A binder for this site had to meet two kinds of chemistry at once: nonpolar side chains across a sheet and a neighboring helix, which favor burial, and charged groups among them, which need partners or water. The target was a major carboxysome shell protein 1A family protein from Christensenella, possibly a single domain of it. All structures and outcomes here were computed, and none was measured in an experiment.

Target sequence: MAKKKETIGTGKARTSAAGQKKMPRVQKKDALGIVECRGITAAIEAADSMVKTANVEVIGSQKIGNALIYTAVIGEVDAVREAVKAGSETAQRLGELYAAHVMTRPDDTIFEIIEIISR

Starting design, an 84-residue helical minibinder: MSEEEIQRAAREIAREVLAENEEELLRSLRSLEAFRRRVRPMFRQIARKTRERLPPGDDQNRVLLRAGIALYEYARGLFDRAHQ

The predicted pose of the binder on its target:
């Protein structure tokens, strides 16, 4: 049974995308990808491309500011690299990509920055 | 701000915070728990420096996020090399 919908259809375990306040989101072997987009349309299209292209889970997507949205995904490093490439290409075609990042050895502490921005 | 200005500001702020915390960061490499305890306040220092230099808005948030990622990747690289 696939965990293919682990994020959306898996139960709610790691679905802090809704702004839950607890729980580490990054497992020991995960890589983390972040795509920064201008505008919600580009962010939705990029996130869709990422999950369709590779076996990754969206663990967060949040508007920070007027038009800046980030989308964060986790998975094995090769899957995250493929996903971020696809999501970035999609956002770039829409003219709305700001930046993309892949961290091969993330830790939950990186989310402190996102929490600080959100305040 | 242009993309180049955002990236330059982020690198400058990350370098400043890294330099200001160099000895403590190096001592924190002894364990992952010590590393986490040191990096968290460094993220707050990045936020303080960024908010001192830029008005609230998307550019401030872009600089803050990129500086935090740059700082994390550098510090994690040190940690990883110490444990090879």
């Amino acid at each position: 049974m696939a965990k293919k919908k682990e994020t959306i259809g898996t139960g709610k375990a790691r679905t802090s995308a809704a702004g839950q306040k607890k729980m580490p989101r990054v497992q020991k072997k995960d890589a983390l990808g972040i795509v920064e987009c201008r505008g919600i349309t580009a962010a939705i299209e990029a996130a869709d491309s990422m999950v369709k292209t590779a076996n990754v889970e969206v663990i967060g997507s949040q508007k920070i500011g007027n038009a800046l949205i980030y989308t964060a995904v986790i998975g094995e490093v090769d899957a995250v690299r493929e996903a971020v490439k696809a999501g970035s290409e999609t956002a770039q075609r829409l003219g709305e990509l700001y930046a993309a990042h892949v961290m091969t050895r993330p830790d939950d502490t990186i989310f402190e920055i996102i929490e600080i921005i959100s305040r | 701000m242009s993309e180049e200005e955002i990236q330059r500001a982020a690198r400058e702020i990350a370098r400043e915070v890294l330099a200001e915390n160099e000895e403590e960061l190096l001592r924190s490499l002894r364990s992952l728990e010590a590393f986490r305890r040191r990096v968290r306040p460094m993220f707050r220092q990045i936020a303080r420096k960024t908010r001192e230099r830029l008005p609230p808005g998307d550019d401030q948030n872009r600089v803050l996020l990129r500086a935090g990622i740059a700082l994390y990747e550098y510090a994690r690289g040190l940690f990883d090399r110490a444990h090879q």

Each variant carried replacements in the binder and was compared with the template, the best design up to that point.

## Variant 1: E3D, D58F, D80Q

E3D, D58F and D80Q together ranked far lower than the starting template, with no reliable binding arrangement. Binder Asp58 had hydrogen-bonded to the target backbone at Asn66 and Ala67, and binder Asp80 had paired with target Arg105. Phenylalanine cannot make those side-chain bonds and glutamine has no charge, so either loss may have mattered. Binder Glu3 had only grazed target Tyr98.

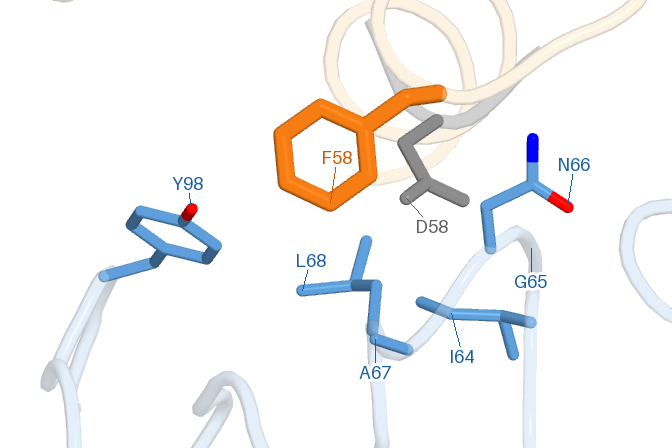
D58F near target Gly65, Asn66 and Ala67, with the old side chain gray, the new one orange and target residues blue. Throughout, dashed lines are the polar contacts of just the one model drawn; the discussion ignores those that don't recur across predictions.

## Variant 2: R36I, R51M, L64F

With R36I, R51M and L64F, the design ranked much lower and could not be placed confidently. The binder gave up Arg36's salt bridge to target Asp107 and Arg51's hydrogen bond to the backbone of target Ile116. A ring may also have crowded the space where binder Leu64 met target Ile113 and Ile117.

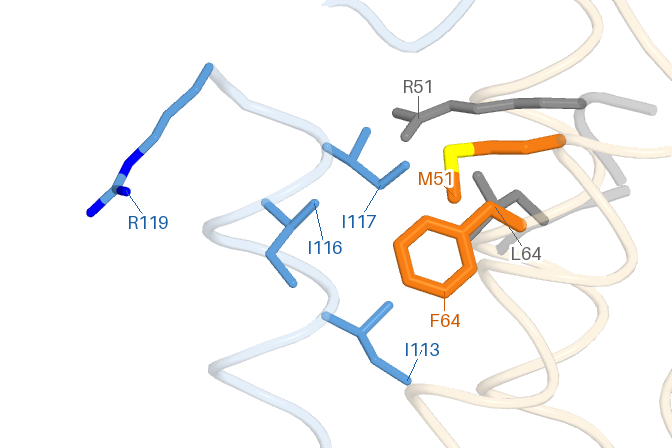
L64F and R51M beside target Ile113, Ile116 and Ile117.

## Variant 3: R36M, F43M, D80L

R36M, F43M and D80L also ranked far lower, leaving the complex uncertain. Two binder groups that had formed salt bridges became nonpolar. On the binder's second helix, Phe43 had covered target Thr109, Ile110, Glu112 and Ile113, a surface that flexible methionine might fill less well.

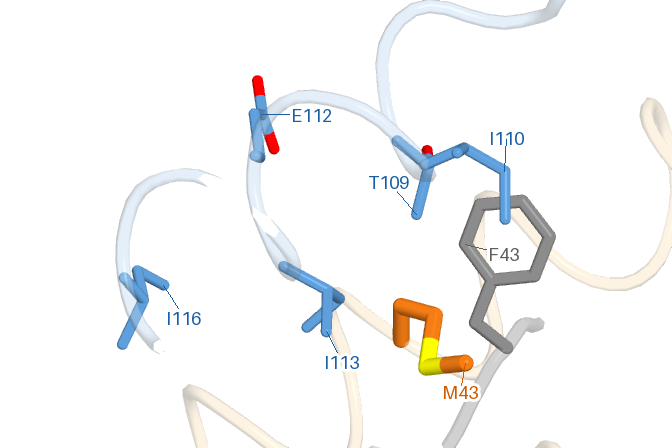
F43M with target Thr109, Ile110, Glu112 and Ile113.

## Variant 4: N61P, L65F

The pair N61P and L65F ranked higher and became the template. Both lay on the binder's third helix. Asn61 had touched target Ile117, while Pro61 also reached target Ile64 and Leu68. Binder Leu65 had rested against charged target Glu36, whereas Phe65 nestled among target Ile34, Tyr70, His101, Ile113 and Ile114.

Broader nonpolar burial probably outweighed the loss of binder Asp58's hydrogen bonds to the target backbone, though neither replacement was tested alone.

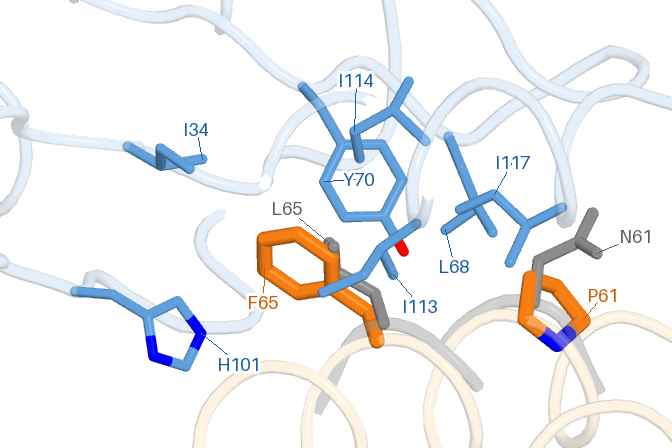
L65F and N61P among target Ile34, Leu68, Tyr70, His101 and Ile117.

## Variant 5: R36N, I69T

R36N with I69T ranked far below the new template and gave no dependable pose. Asparagine removed the binder's charge opposite target Asp107. Threonine put a smaller, polar group where binder Ile69 had met target Met103 and Ile110, which may have impaired packing.

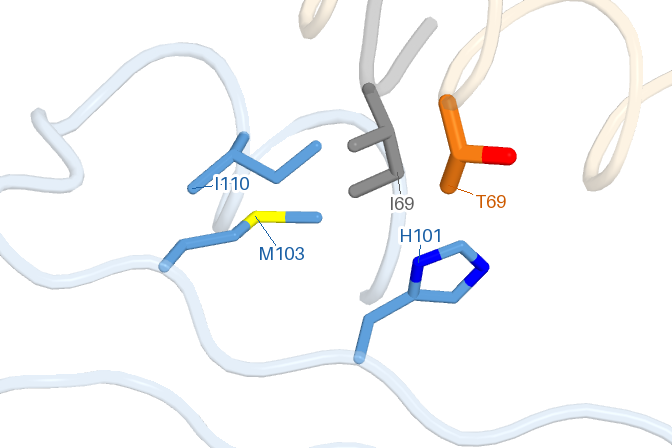
I69T near target His101, Met103 and Ile110.

## Variant 6: P61E, R62M

A much lower ranking followed P61E and R62M. Binder Glu61 hydrogen-bonded to the backbone of target Gly65 and kept target Ile117, but lost proline's contacts with target Ile64 and Leu68. Binder Met62 still lay against target Leu68 and Tyr98, without arginine's salt bridge to target Glu36. New contacts, including a bridge from binder Glu3 to target Arg38, apparently did not compensate.

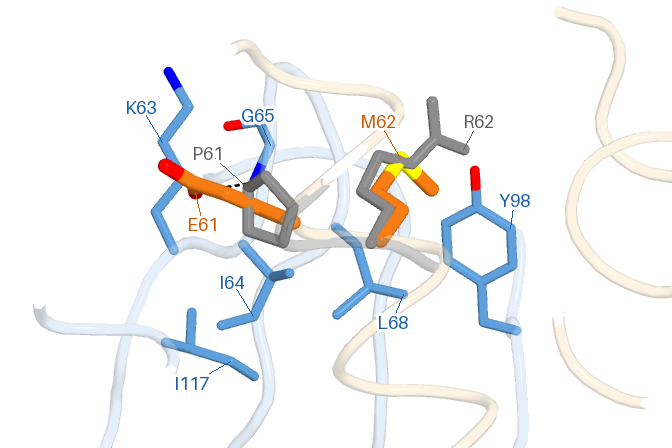
P61E and R62M near target Ile64, Gly65, Leu68 and Tyr98, with the old binder laid onto the new pose.

## Variant 7: F65L, I69L, R76V

Combining F65L, I69L and R76V ranked far lower. Binder Leu65 touched target Ile34 and Ile117 but lost the ring's reach to target Tyr70, His101, Ile113 and Ile114. Binder Leu69 exchanged target Ile110 for His101. Binder Val76 removed a like-charge encounter with target Arg105, along with most of that contact. Thinner packing was a plausible cause.

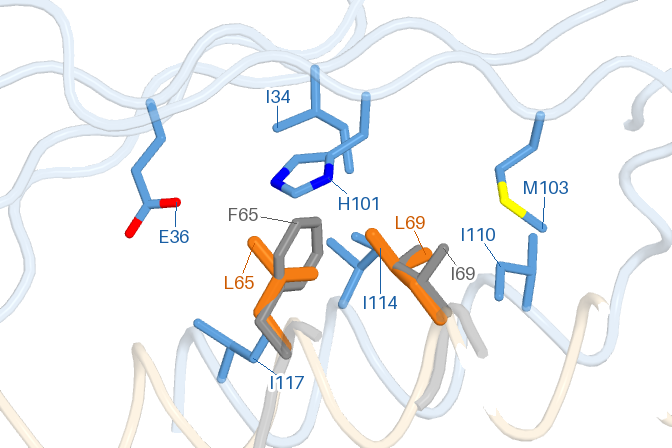
F65L and I69L with target Ile34, His101, Met103 and Ile114.

## Variant 8: L64V, G68M

L64V and G68M ranked much lower, and the binder's placement was unresolved. Valine shortened a binder side chain that had reached target Ile117. Binder Gly68 had sat just at the edge of target Ile110 and Ile113, perhaps leaving too little room for methionine.

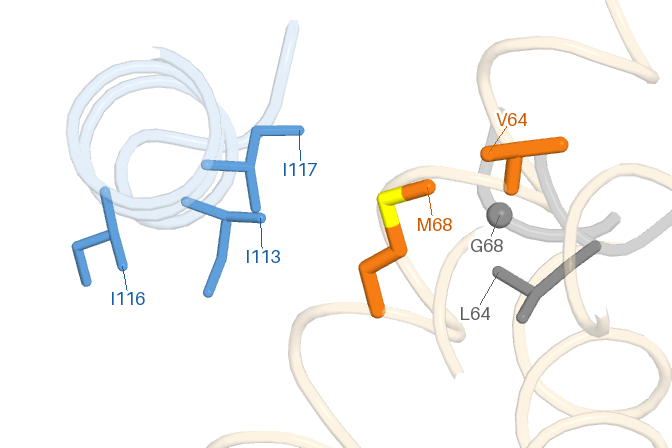
L64V and G68M beside target Ile113, Ile116 and Ile117.

## Variant 9: L32R, R36Q, R51F

The design with L32R, R36Q and R51F ranked far lower. Binder Arg32 formed a salt bridge to target Asp107, which leucine had scarcely reached, while binder Gln36 replaced its predecessor's bridge with a hydrogen bond. Binder position 51 lost its faint contact with target Ile116, and binder Arg76 stopped packing against target Arg105. These modest shifts did not clearly explain so large a drop.

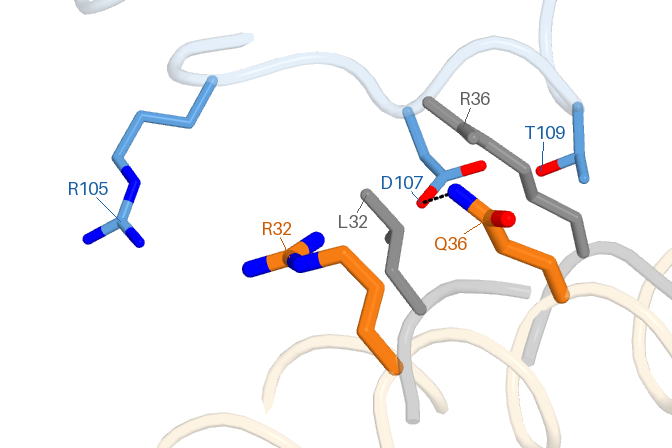
R36Q and L32R near target Arg105, Asp107 and Thr109.

## Variant 10: P61D, F65L, E73P

P61D, F65L and E73P ranked far lower, with no trustworthy complex. The first two undid the binder's proline and aromatic ring at the nonpolar patch. Binder Glu73 had only skimmed target Val102 and Met103, but proline within a helix could have distorted the binder itself.

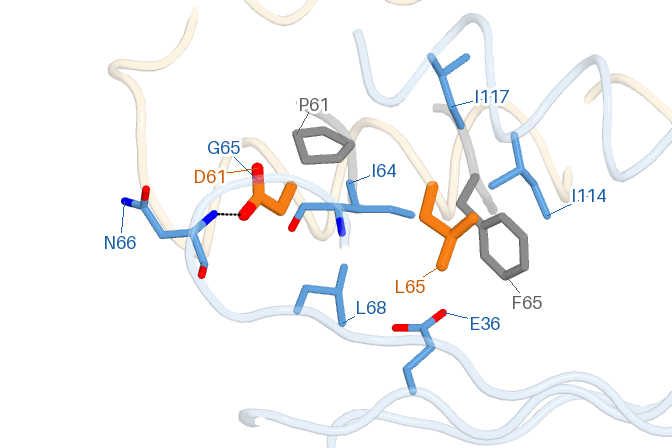
F65L and P61D near target Glu36, Ile64, Leu68 and Ile117.

## Variant 11: R62P, F65L

Pairing R62P with F65L ranked much lower and left the pose in doubt. Besides losing Phe65's ring, the binder lost Arg62, whose long chain had lain along target Leu68 and Tyr98 while its charge paired with target Glu36. Proline was unlikely to serve both roles.

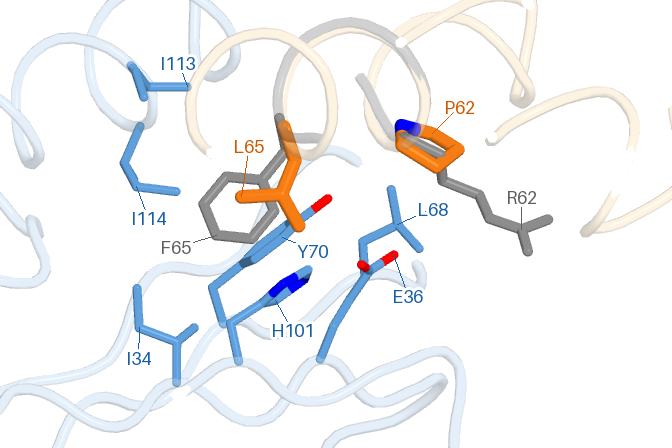
F65L and R62P laid onto the earlier design's pose, near target Ile34, Glu36, Leu68 and Tyr70.

## Variant 12: R36E, R62P

R36E and R62P ranked far below the template, without a convincing arrangement. Both binder arginines had paired with acids, target Asp107 and Glu36 respectively. Glutamate at binder position 36 would probably turn attraction into repulsion.

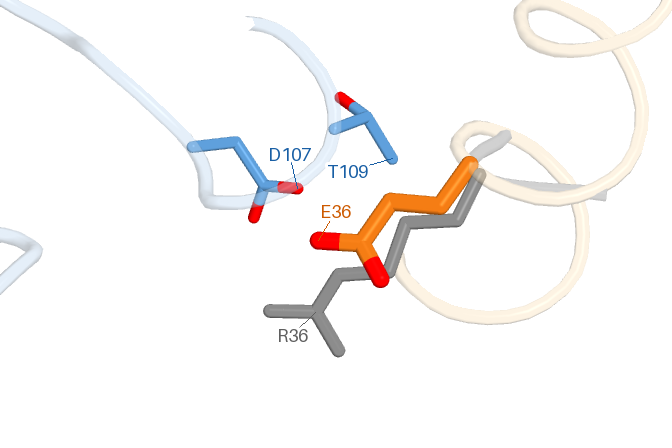
R36E laid onto the earlier design's pose, beside target Asp107 and Thr109.

## Variant 13: R36E, R62M, V63A

The ranking was again far lower with R36E, R62M and V63A, and the pose unreliable. Methionine suits a helix better than proline, yet the same two salt bridges were forfeited, suggesting that charge mattered. Binder Val63 had made no consistent target contact.

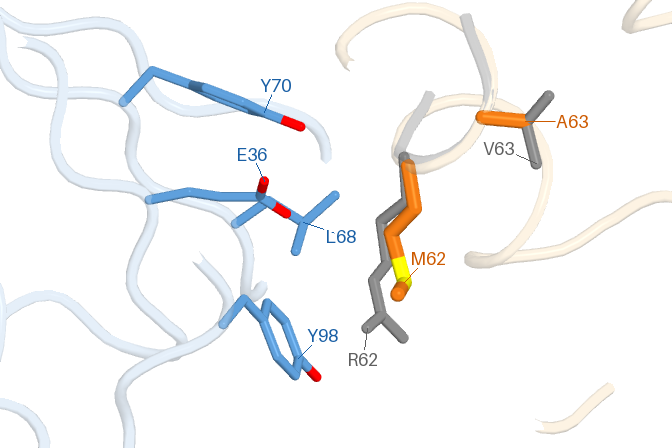
R62M and V63A laid onto the earlier design's pose, near target Glu36, Leu68 and Tyr98.

## Variant 14: E3M, R36N, F43L

E3M, R36N and F43L ranked much lower, yielding no clear binding mode. Binder Glu3 had been peripheral. Likelier causes were the lost charge at binder position 36 and the smaller side chain where binder Phe43 had covered target Thr109, Ile110 and Ile113.

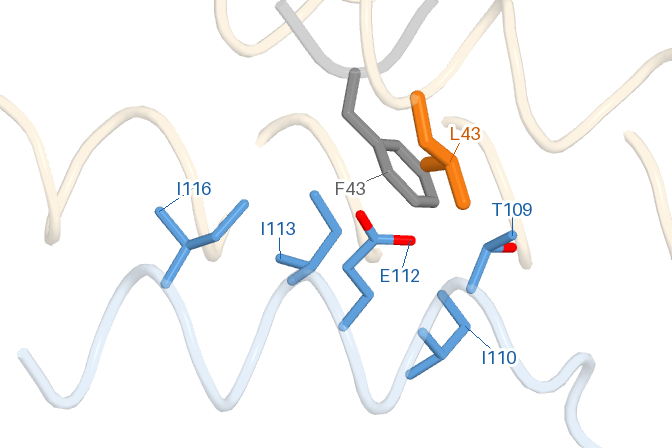
F43L with target Thr109, Ile110 and Ile113.

## Variant 15: R40K, A47K, E73W

With R40K, A47K and E73W, the design ranked far lower and had no settled placement. Lysine preserved the charge with which binder Arg40 had engaged target Glu112, though not its geometry. The other replacements added bulk where binder Ala47 had brushed target Ile116 and binder Glu73 had brushed target Val102 and Met103, so crowding was possible.

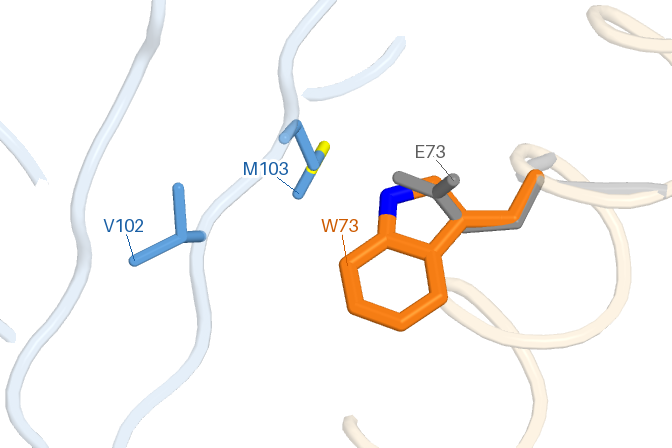
E73W laid onto the earlier design's pose, beside target Val102 and Met103.

## Variant 16: L32E, R36K, L64I

L32E, R36K and L64I ranked higher and were carried forward. Binder Lys36 kept arginine's packing against target Asp107 and Thr109, but its salt bridge went to target Asp108. Binder Ile64 maintained contact with target Ile117, and binder Asp58 regained its hydrogen bonds to the target backbone.

Binder Glu32 sat near the like charge of target Asp107, which offered no obvious benefit. Retaining a cation at binder position 36 may have helped, but no single replacement could be credited.

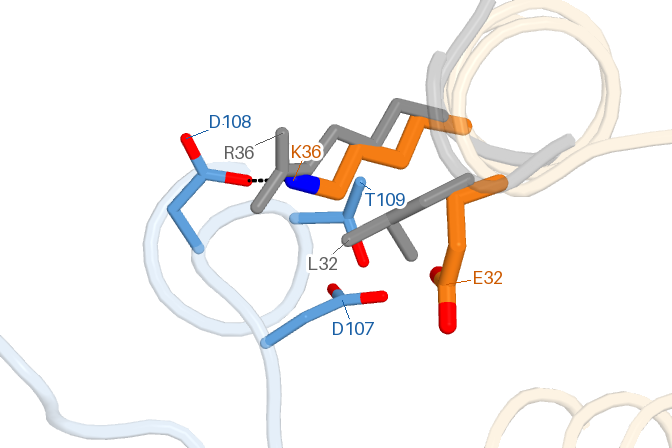
R36K and L32E near target Asp107, Asp108 and Thr109.

## The resulting design

Variant 16 was the best overall, ranking far higher than the start, with a confidently predicted interface. It carried L32E, R36K, N61P, L64I and L65F.

Final sequence: MSEEEIQRAAREIAREVLAENEEELLRSLRSEEAFKRRVRPMFRQIARKTRERLPPGDDQPRVIFRAGIALYEYARGLFDRAHQ

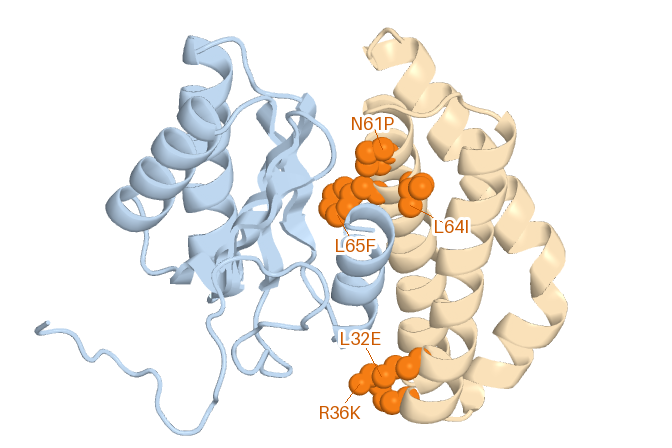
The whole final complex, with the target pale blue, the binder pale orange and side chains that differ from the start as orange spheres.

## What the target wanted

The predictions favored a nonpolar center on the binder: an aromatic ring at 65 between the target's sheet and helix, proline at 61, and branched aliphatic chains at 64 and 69. Binder Phe43 covered the target helix, and binder Tyr72 hydrogen-bonded to the target backbone at Arg105 and Asp107.

Around that center, they favored complementary charge. Binder cations at 36, 40 and 44 faced the acidic stretch from target Asp107 to Glu112, and binder Arg62 and Arg66 paired with target Glu36. Binder Asp80 met target Arg105, while binder Asp58 and Arg51 bonded to the target backbone.

Changes to avoid in the binder, as inferred from combined replacements, included removing the positive charge at 36 or 62, shrinking the rings at 43 or 65, adding bulk at 47 or 68, and placing proline at 62 or 73.